The starting design is an antibody Fv set against a HicB family antitoxin, part of a type II toxin-antitoxin system from Ligilactobacillus salivarius.

Target: MQEVMSYRGYKGTIEYSLEDNVLHGEVLGIRSLLSYEGNTLQELKDDFEDTIDDYFECCKNHNMTPEKPYKQNIVINLEPDL

Starting design: VH: DVQLQESGPSLVKPSQTLSLTCSVTGDSSISPAGSWIRKFPGNRLEYMGYVYYDGDTDYNPSLKSRISITRDTSKNQYYLDLNSVTTEDTATYYCANGSPEYWGQGTLVTVSA VL: DIVLTQSPATLSVTPGNSVSLSCRASQSIARFVHWYQQKSHESPRLLIKAARSNVSGIPSRFSGSGSGTDFTLSINSVETEDFGMYFCQQAFNVPFTFGGGTKLEIK

In silico complex, binder last:
Amino acid sequence: MQEVMSYRGYKGTIEYSLEDNVLHGEVLGIRSLLSYEGNTLQELKDDFEDTIDDYFECCKNHNMTPEKPYKQNIVINLEPDL
Amino acid sequence: DVQLQESGPSLVKPSQTLSLTCSVTGDSSISPAGSWIRKFPGNRLEYMGYVYYDGDTDYNPSLKSRISITRDTSKNQYYLDLNSVTTEDTATYYCANGSPEYWGQGTLVTVSA
Amino acid sequence: DIVLTQSPATLSVTPGNSVSLSCRASQSIARFVHWYQQKSHESPRLLIKAARSNVSGIPSRFSGSGSGTDFTLSINSVETEDFGMYFCQQAFNVPFTFGGGTKLEIK
């Protein structure tokens, strides 16, 4: 339901911080705590992809297989709060 | 926003099991999932483990056979059980969620005879 | 396990001056470090995500930098409310271990 970004089999959220006037998000479905940000949607997308690339390289350097995301429907409530 | 609150005993005897509850309130879109983190005297923080939205867990290997983190979705709670405690387990225990962005206020647990 | 070493253990500063706190990882963790502040009698507060990403509601005088093994938290023009403990946490892989902390205190 909510728009998410996808890259190399990973999905990432799109959030807006009004206080900091910045877009940010987190990679979904894995245990690692991967976050990214950008001032524009394009910058956010670039940083999301860079984050995933960094994760893969970090896994390689640690002789680890990157964790596959859960296939669960990651449903973010898009309805107004009640 | 999400609010977390730890509850449980403040005093536990050696060799017993320390059992704590984290109650999650606020934004109803968040399932009871999160971590336990403790702070020892001397200001050292230790990540203890995490229970995920699907019930899977990850534990700090240093606590391997002694720790169990479980949850009850109907009560919006998750739990810490730490078996066979010693005085070295005396600490302030926090539950936390997010990156973790949200922390409980912490509960001091003293292990002494 | 990935070990994080923070230095110095204690840093004394006069308010208004700027400081830098160091966190070094035992293995490269790319950008995957978070920074926390903990004042006396309070829970930890997330300051910086992914080495340099700002967290909503955190004053702009806090900034983070670094990648790989060497990470820095900078506080520009320290205020009296900034005194307390500062921790880094690796965010790459379980267990998500913390550094030993740096105590920031008034000079």

Numbering runs sequentially along each chain rather than by an antibody scheme. H: and L: mark the heavy and light chains, and residues without a prefix belong to the target. Every structure and binding outcome here comes from computation, not experiment.

The light chain lies against a helical stretch of the target and the neighboring loop and strand. L:Arg31 forms salt bridges with Asp47 and Asp54, L:Phe32 and L:Phe92 rest on opposite flanks of the patch around Tyr55, and CDR-L2 meets Ser35 and Glu37. On the heavy chain, CDR-H2 gathers around the target's Arg31. Each design is compared with the template, the best sequence so far, which at first is the starting one.

The first design, L:F32Q+L:S56H+L:A91V+L:F96Q, ranks far lower and yields no reliable pose. In the template, L:Phe32 lies against Leu34, Thr51, Asp54 and Tyr55, while L:Ala91 and L:Phe96 meet Leu33 and L:Ser56 hydrogen-bonds to Ser17 and Asp20. Trading two aromatic rings for polar amides plausibly costs packing, though the four changes cannot be separated.

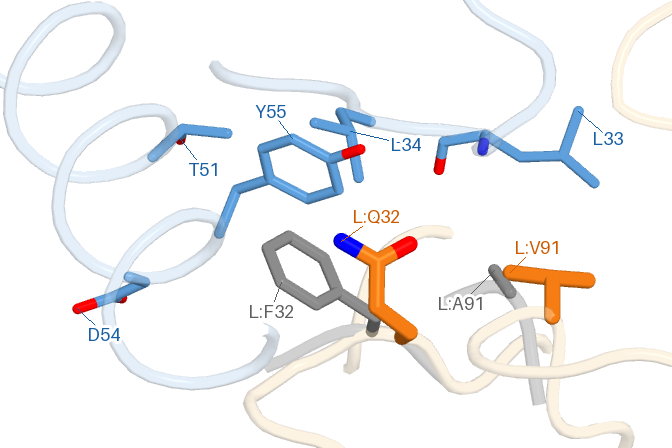
L:F32Q and L:A91V laid onto the template's pose near Leu33, Leu34 and Tyr55, with old side chains gray, new ones orange and target residues blue. Each close-up shows one of several predicted models, with close polar atoms joined by dashes; the text follows the consensus of the predictions, so the two can differ.

With L:N93V, the modelled interaction is essentially unchanged. Asparagine and valine both sit against Met64, so this CDR-L3 position seems to accept a polar or a nonpolar side chain of modest size. The template stays.

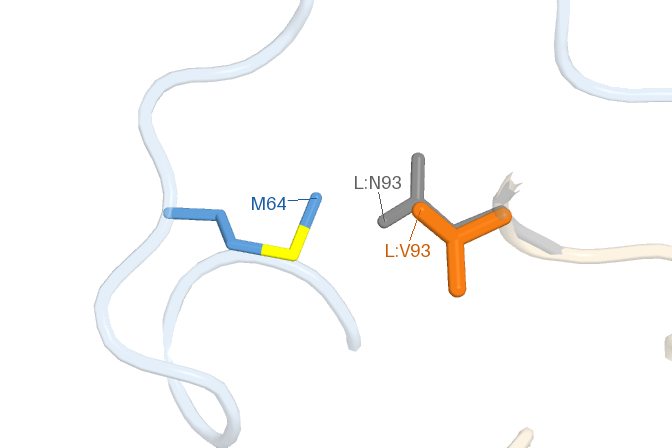
L:N93V beside Met64.

L:A30R is expected to be a much weaker binder, and the model cannot place it with confidence. The CDR-L1 alanine only grazes Asp54 and Cys58. An arginine near an aspartate sounds attractive, but the likely problem is that so long a side chain has no room against the helix.

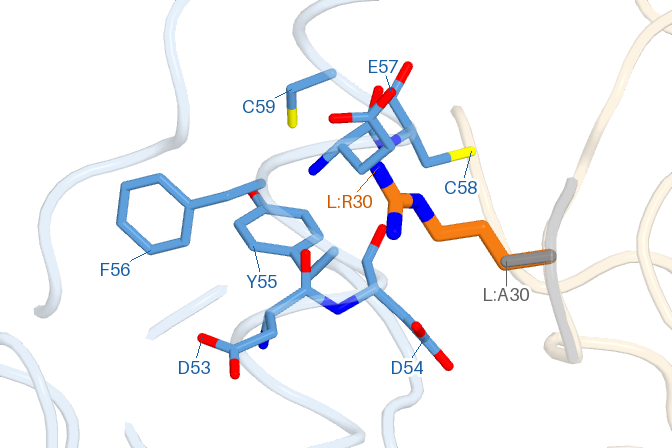
L:A30R laid onto the template's pose, alongside Asp54, Glu57 and Cys58.

For L:S53N+L:F92Q, the modelled interaction gets far weaker, leaving no dependable pose. L:Ser53 has only Glu37 as a partner in the template, whereas the L:Phe92 ring in CDR-L3 nestles among Tyr55, Cys58, Cys59, His62 and Met64. Glutamine is a poor match for that largely nonpolar pocket, which makes it the likelier culprit of the pair.

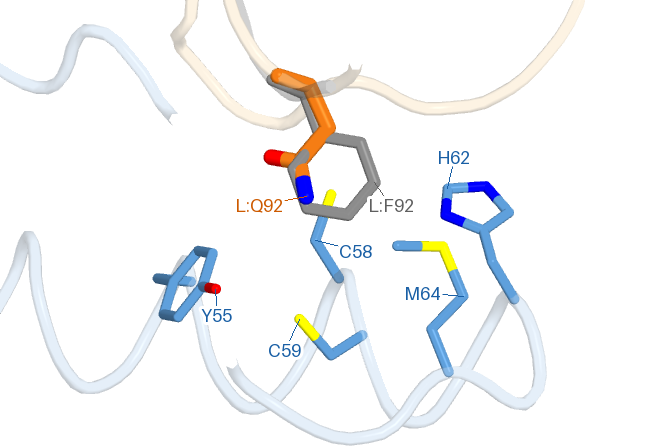
L:F92Q among Tyr55, Cys58, Cys59, His62 and Met64.

L:R31E+L:S53A is computed to be strongly unfavorable, with no trustworthy structure to inspect. Besides its salt bridges to Asp47 and Asp54, L:Arg31 hydrogen-bonds to Thr51. Glutamate would put a negative charge against that acidic face of the helix. Repulsion probably matters more than trimming the serine beside Glu37, although both happen together.

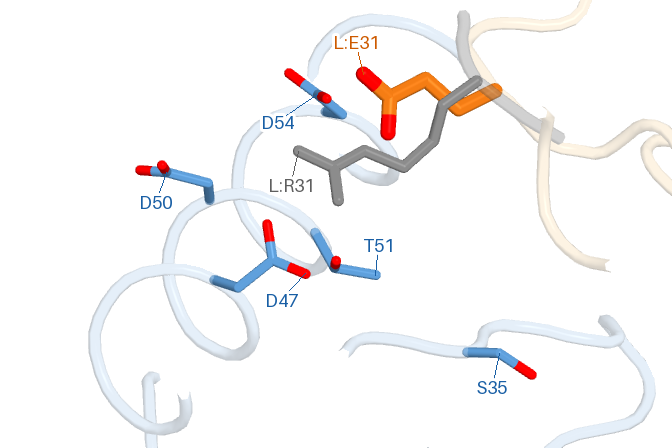
L:R31E laid onto the template's pose, facing Asp47, Asp50, Thr51 and Asp54.

H:A33Y+L:S53I ranks higher and becomes the template. Where serine met only Glu37, the CDR-L2 isoleucine lies along Ser35, Tyr36 and Glu37, and a branched nonpolar side chain is well suited to covering a strand. In CDR-H1, the tyrosine brushes Leu33, where alanine had no lasting contact.

Either change could be responsible for the gain. It comes even though H:Asp54 leaves Tyr70, L:Ser56 loses its hydrogen bond to Asp20, and H:Glu101 sits near the like-charged Glu26.

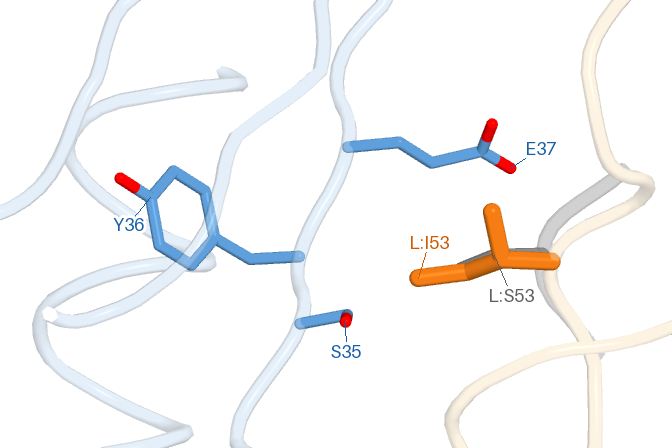
L:S53I along Ser35, Tyr36 and Glu37.

The design H:Y52T+H:Y53Q+L:R31E+L:F92L falls far below the new template in the ranking. This time there is a pose to read: L:Glu31 sits close to Asp54, acid against acid, and the salt bridges are gone. L:Leu92 keeps much of the pocket but loses Cys59 and the backbone hydrogen bond to Ser32.

In CDR-H2, H:Thr52 keeps Arg31 but gives up Tyr70, which H:Gln53 only skims. L:Phe96 also leaves Ser32. The damage may well be cumulative.

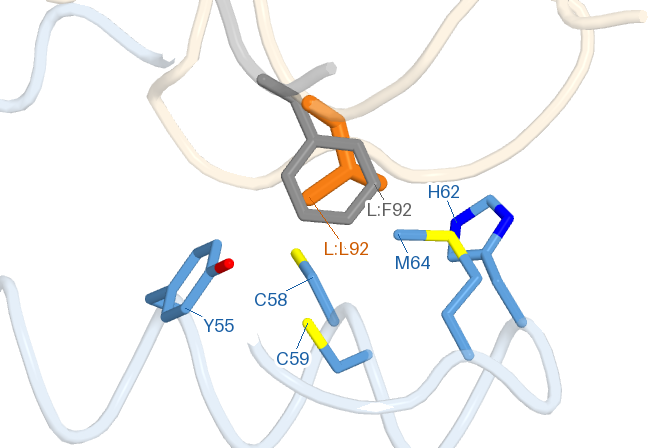
L:F92L with Tyr55, Cys58, Cys59, His62 and Met64.

With H:I30S+H:Y52F+H:G98S+L:N93V, the modelled interaction gets stronger, and all four changes are carried forward. The contacts do not explain why. H:Phe52 stays on Arg31 but loses Tyr70, L:Phe96 slips off Ser32, and neither new serine holds a consistent contact. L:Val93 meets Met64 as asparagine did. Since that change made no real difference alone, the heavy chain is the likelier source of the gain.

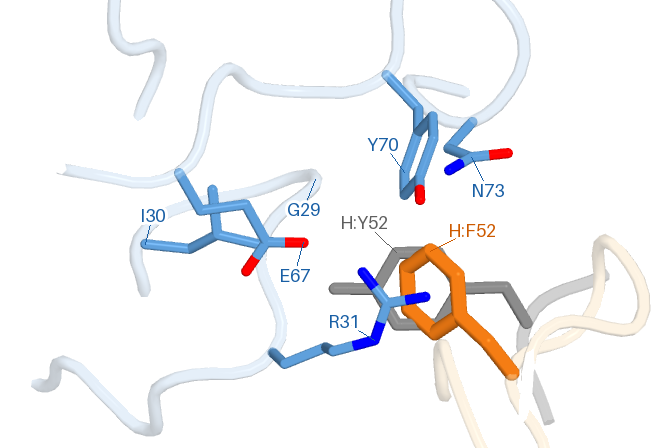
H:Y52F near Arg31 and Tyr70.

H:D56T+H:S99G+L:F32R+L:V93A is expected to be a far weaker binder, and its pose is unresolved. The design removes the H:Asp56 salt bridge to Arg31 and shrinks side chains near Glu26 and Met64. It also replaces the L:Phe32 ring with arginine. Asp54 is close by, but a charged group may be a poor substitute for a flat surface against Leu34 and Tyr55.

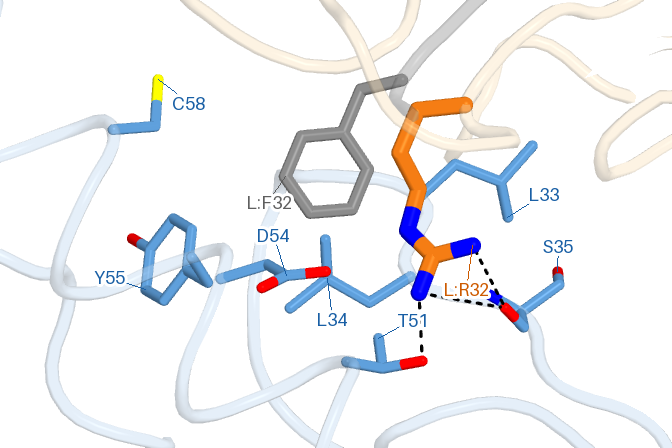
L:F32R near Leu34, Thr51, Asp54 and Tyr55.

L:Q27L leaves the ranking about where it was, so the template stands. Glutamine both touches His62 and hydrogen-bonds to it, while leucine keeps only the touch. That hydrogen bond seems dispensable, or nonpolar contact makes up for it.

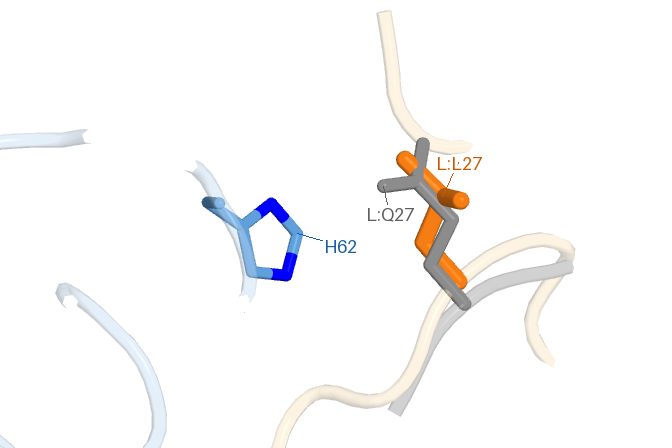
L:Q27L beside His62.

Next door in CDR-L1, L:S28L is computed to be neutral and is not kept. The hydrogen bond to His62 comes from the backbone, so it survives the swap, and the larger side chain finds no new partner.

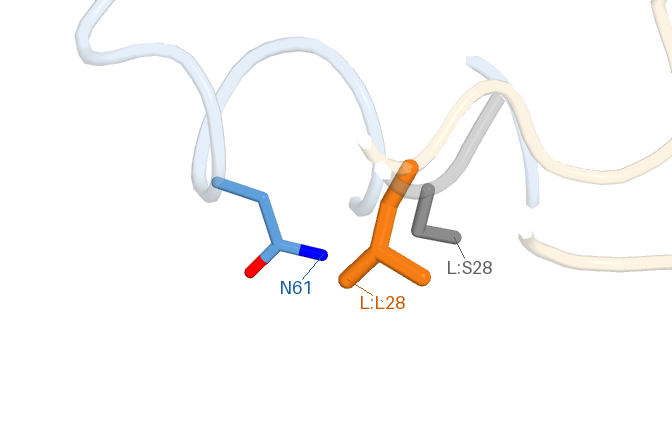
L:S28L near Asn61.

H:P100L is computed to be favorable and joins the template. Neither proline nor leucine at this CDR-H3 position has a persistent target contact, yet over in CDR-H2, H:Tyr53 settles onto Tyr70. Proline restricts the backbone, so removing it may let the heavy-chain loops sit differently. The effect appears indirect, and that mechanism is only an inference.

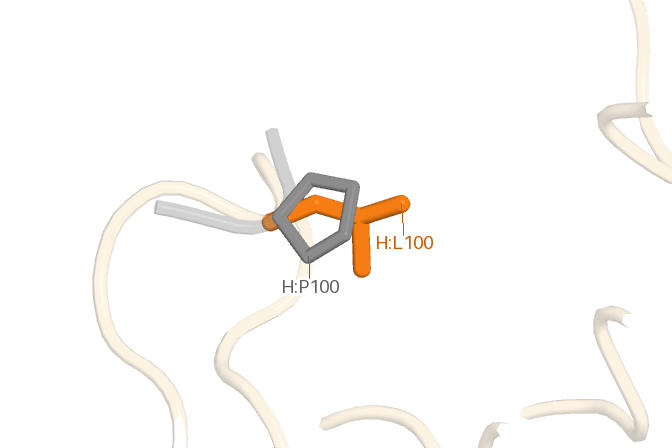
H:P100L, with no target residue close enough to be drawn.

The modelled interaction gets weaker with H:S98N+L:F32E. In the current template H:Ser98 hydrogen-bonds to Asp81, and asparagine exchanges that for a glancing contact with Leu33. L:Glu32 keeps Leu34 but loses Thr51, Asp54 and Tyr55, as one might expect of an acid replacing a ring beside an acidic helix. H:Glu101 also ends up near Glu26. Both changes give something up, so neither takes all the blame.

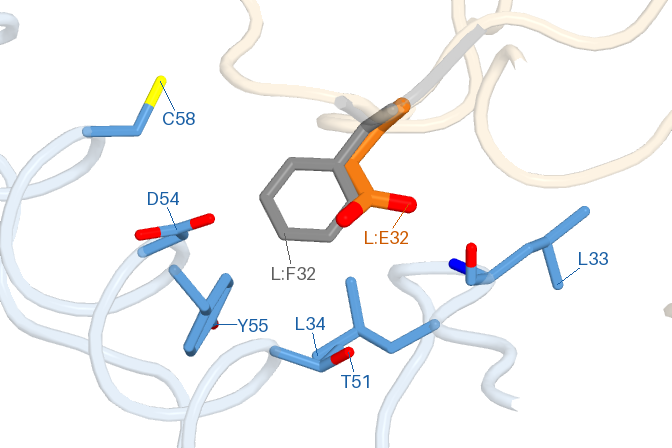
L:F32E near Leu34, Thr51, Asp54 and Tyr55.

H:Y53R ranks level with the template and is set aside. The tyrosine rests on Tyr70 and Glu79, whereas arginine holds on to nothing, despite the nearby glutamate. H:Phe52 meanwhile shifts from Tyr70 to Arg31. These particular CDR-H2 contacts seem to be negotiable.

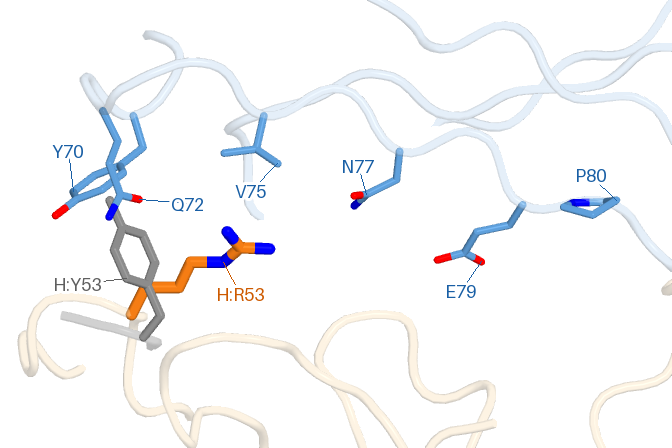
H:Y53R near Tyr70, Gln72 and Glu79.

H:Y50R+H:D56H+L:R31D+L:A91D is computed to be highly unfavorable, and no convincing pose emerges. H:Tyr50 packs against and hydrogen-bonds to the target's Arg31, so arginine there would bring two positive charges together. L:Asp31 would face Asp47 and Asp54, and L:Asp91 would put a charge against Leu33. Any of these could hurt, while H:Asp56 has no regular contact to lose in this template.

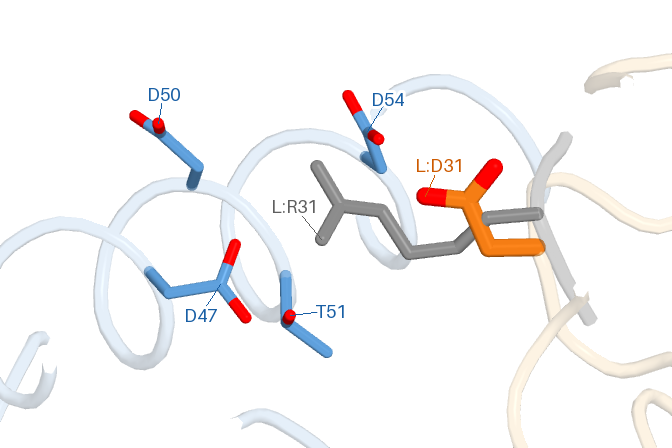
L:R31D laid onto the template's pose, facing Asp47, Asp50, Thr51 and Asp54.

For H:S31D+L:I29T, the predicted binding hardly moves, and the template is retained. H:Ser31 in CDR-H1 hydrogen-bonds to Glu79, a link that aspartate drops. L:Thr29 skims Cys58 just as isoleucine did, and H:Phe52 picks up Arg31. The Glu79 hydrogen bond appears to be worth little, unless the other shifts offset its loss.

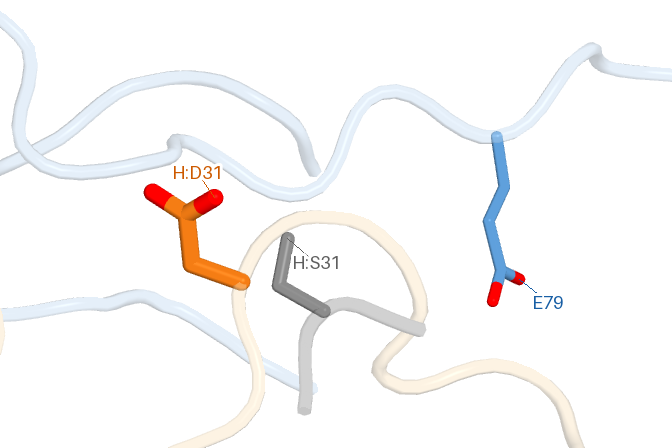
H:S31D beside Glu79.

H:Y53N+L:F32L+L:Q89I+L:F96M ranks much lower, and the pose shifts. L:Leu32 keeps only Leu34 of the ring's partners, which suggests that being nonpolar is not enough here. L:Met96 and L:Ile89 lose touch with Leu33, and H:Asn53 only grazes Tyr70.

Elsewhere L:Phe92 leaves Met64, H:Asp54 leaves Tyr70 and L:Ser56 lets go of Ser17. New contacts from L:Ala30 to Asp54, L:Arg31 to the Asp47 backbone and L:Val93 to His62 evidently do not compensate.

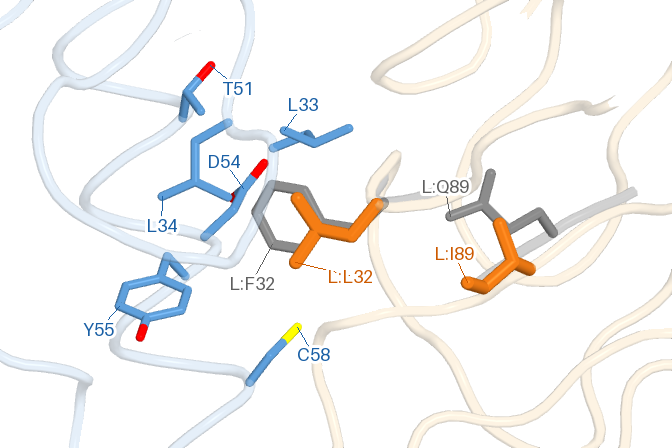
L:F32L and L:Q89I near Leu33, Leu34 and Tyr55.

The best design overall is the template reached with H:P100L. It carries H:I30S+H:A33Y+H:Y52F+H:G98S+H:P100L+L:S53I+L:N93V, ranks far higher than the start and has a confidently predicted interface. In that model the heavy chain also reaches the target's C-terminal tail, with H:Tyr33 hydrogen-bonding to the backbone of Glu79 and Pro80, H:Ser31 to Glu79 and H:Ser98 to Asp81.

Final design: VH: DVQLQESGPSLVKPSQTLSLTCSVTGDSSSSPYGSWIRKFPGNRLEYMGYVFYDGDTDYNPSLKSRISITRDTSKNQYYLDLNSVTTEDTATYYCANSSLEYWGQGTLVTVSA VL: DIVLTQSPATLSVTPGNSVSLSCRASQSIARFVHWYQQKSHESPRLLIKAARINVSGIPSRFSGSGSGTDFTLSINSVETEDFGMYFCQQAFVVPFTFGGGTKLEIK

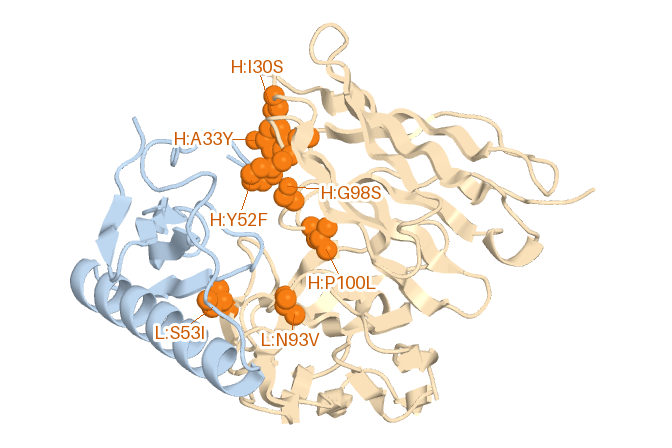
The whole final complex, with the target pale blue, the binder pale orange and side chains that differ from the start shown as orange spheres.

Against this target, the predictions favor keeping the light-chain core: a positive charge at L:31 for Asp47 and Asp54, an aromatic ring at L:32 against Leu34 and Tyr55, and another at L:92 in the pocket running from Tyr55 to Met64. Every design that alters one of these ranks lower, though always with other changes alongside. Around them, the models favor small residues at L:30 and L:91, with L:Ala91 and L:Phe96 covering Leu33.

The higher-ranking designs add isoleucine at L:53 along the strand and tyrosine at H:33, which arrive together, and leucine in place of proline at H:100, the only gain traced to a single change. They meet the target's Arg31 with H:Tyr50 and the acidic H:Asp58, and keep a ring at H:52. L:27, L:28, L:93 and H:53 tolerate the single changes tried. What the predictions disfavor is an acid facing the acidic helix, a long side chain at L:30, and polar or smaller replacements for the central light-chain rings.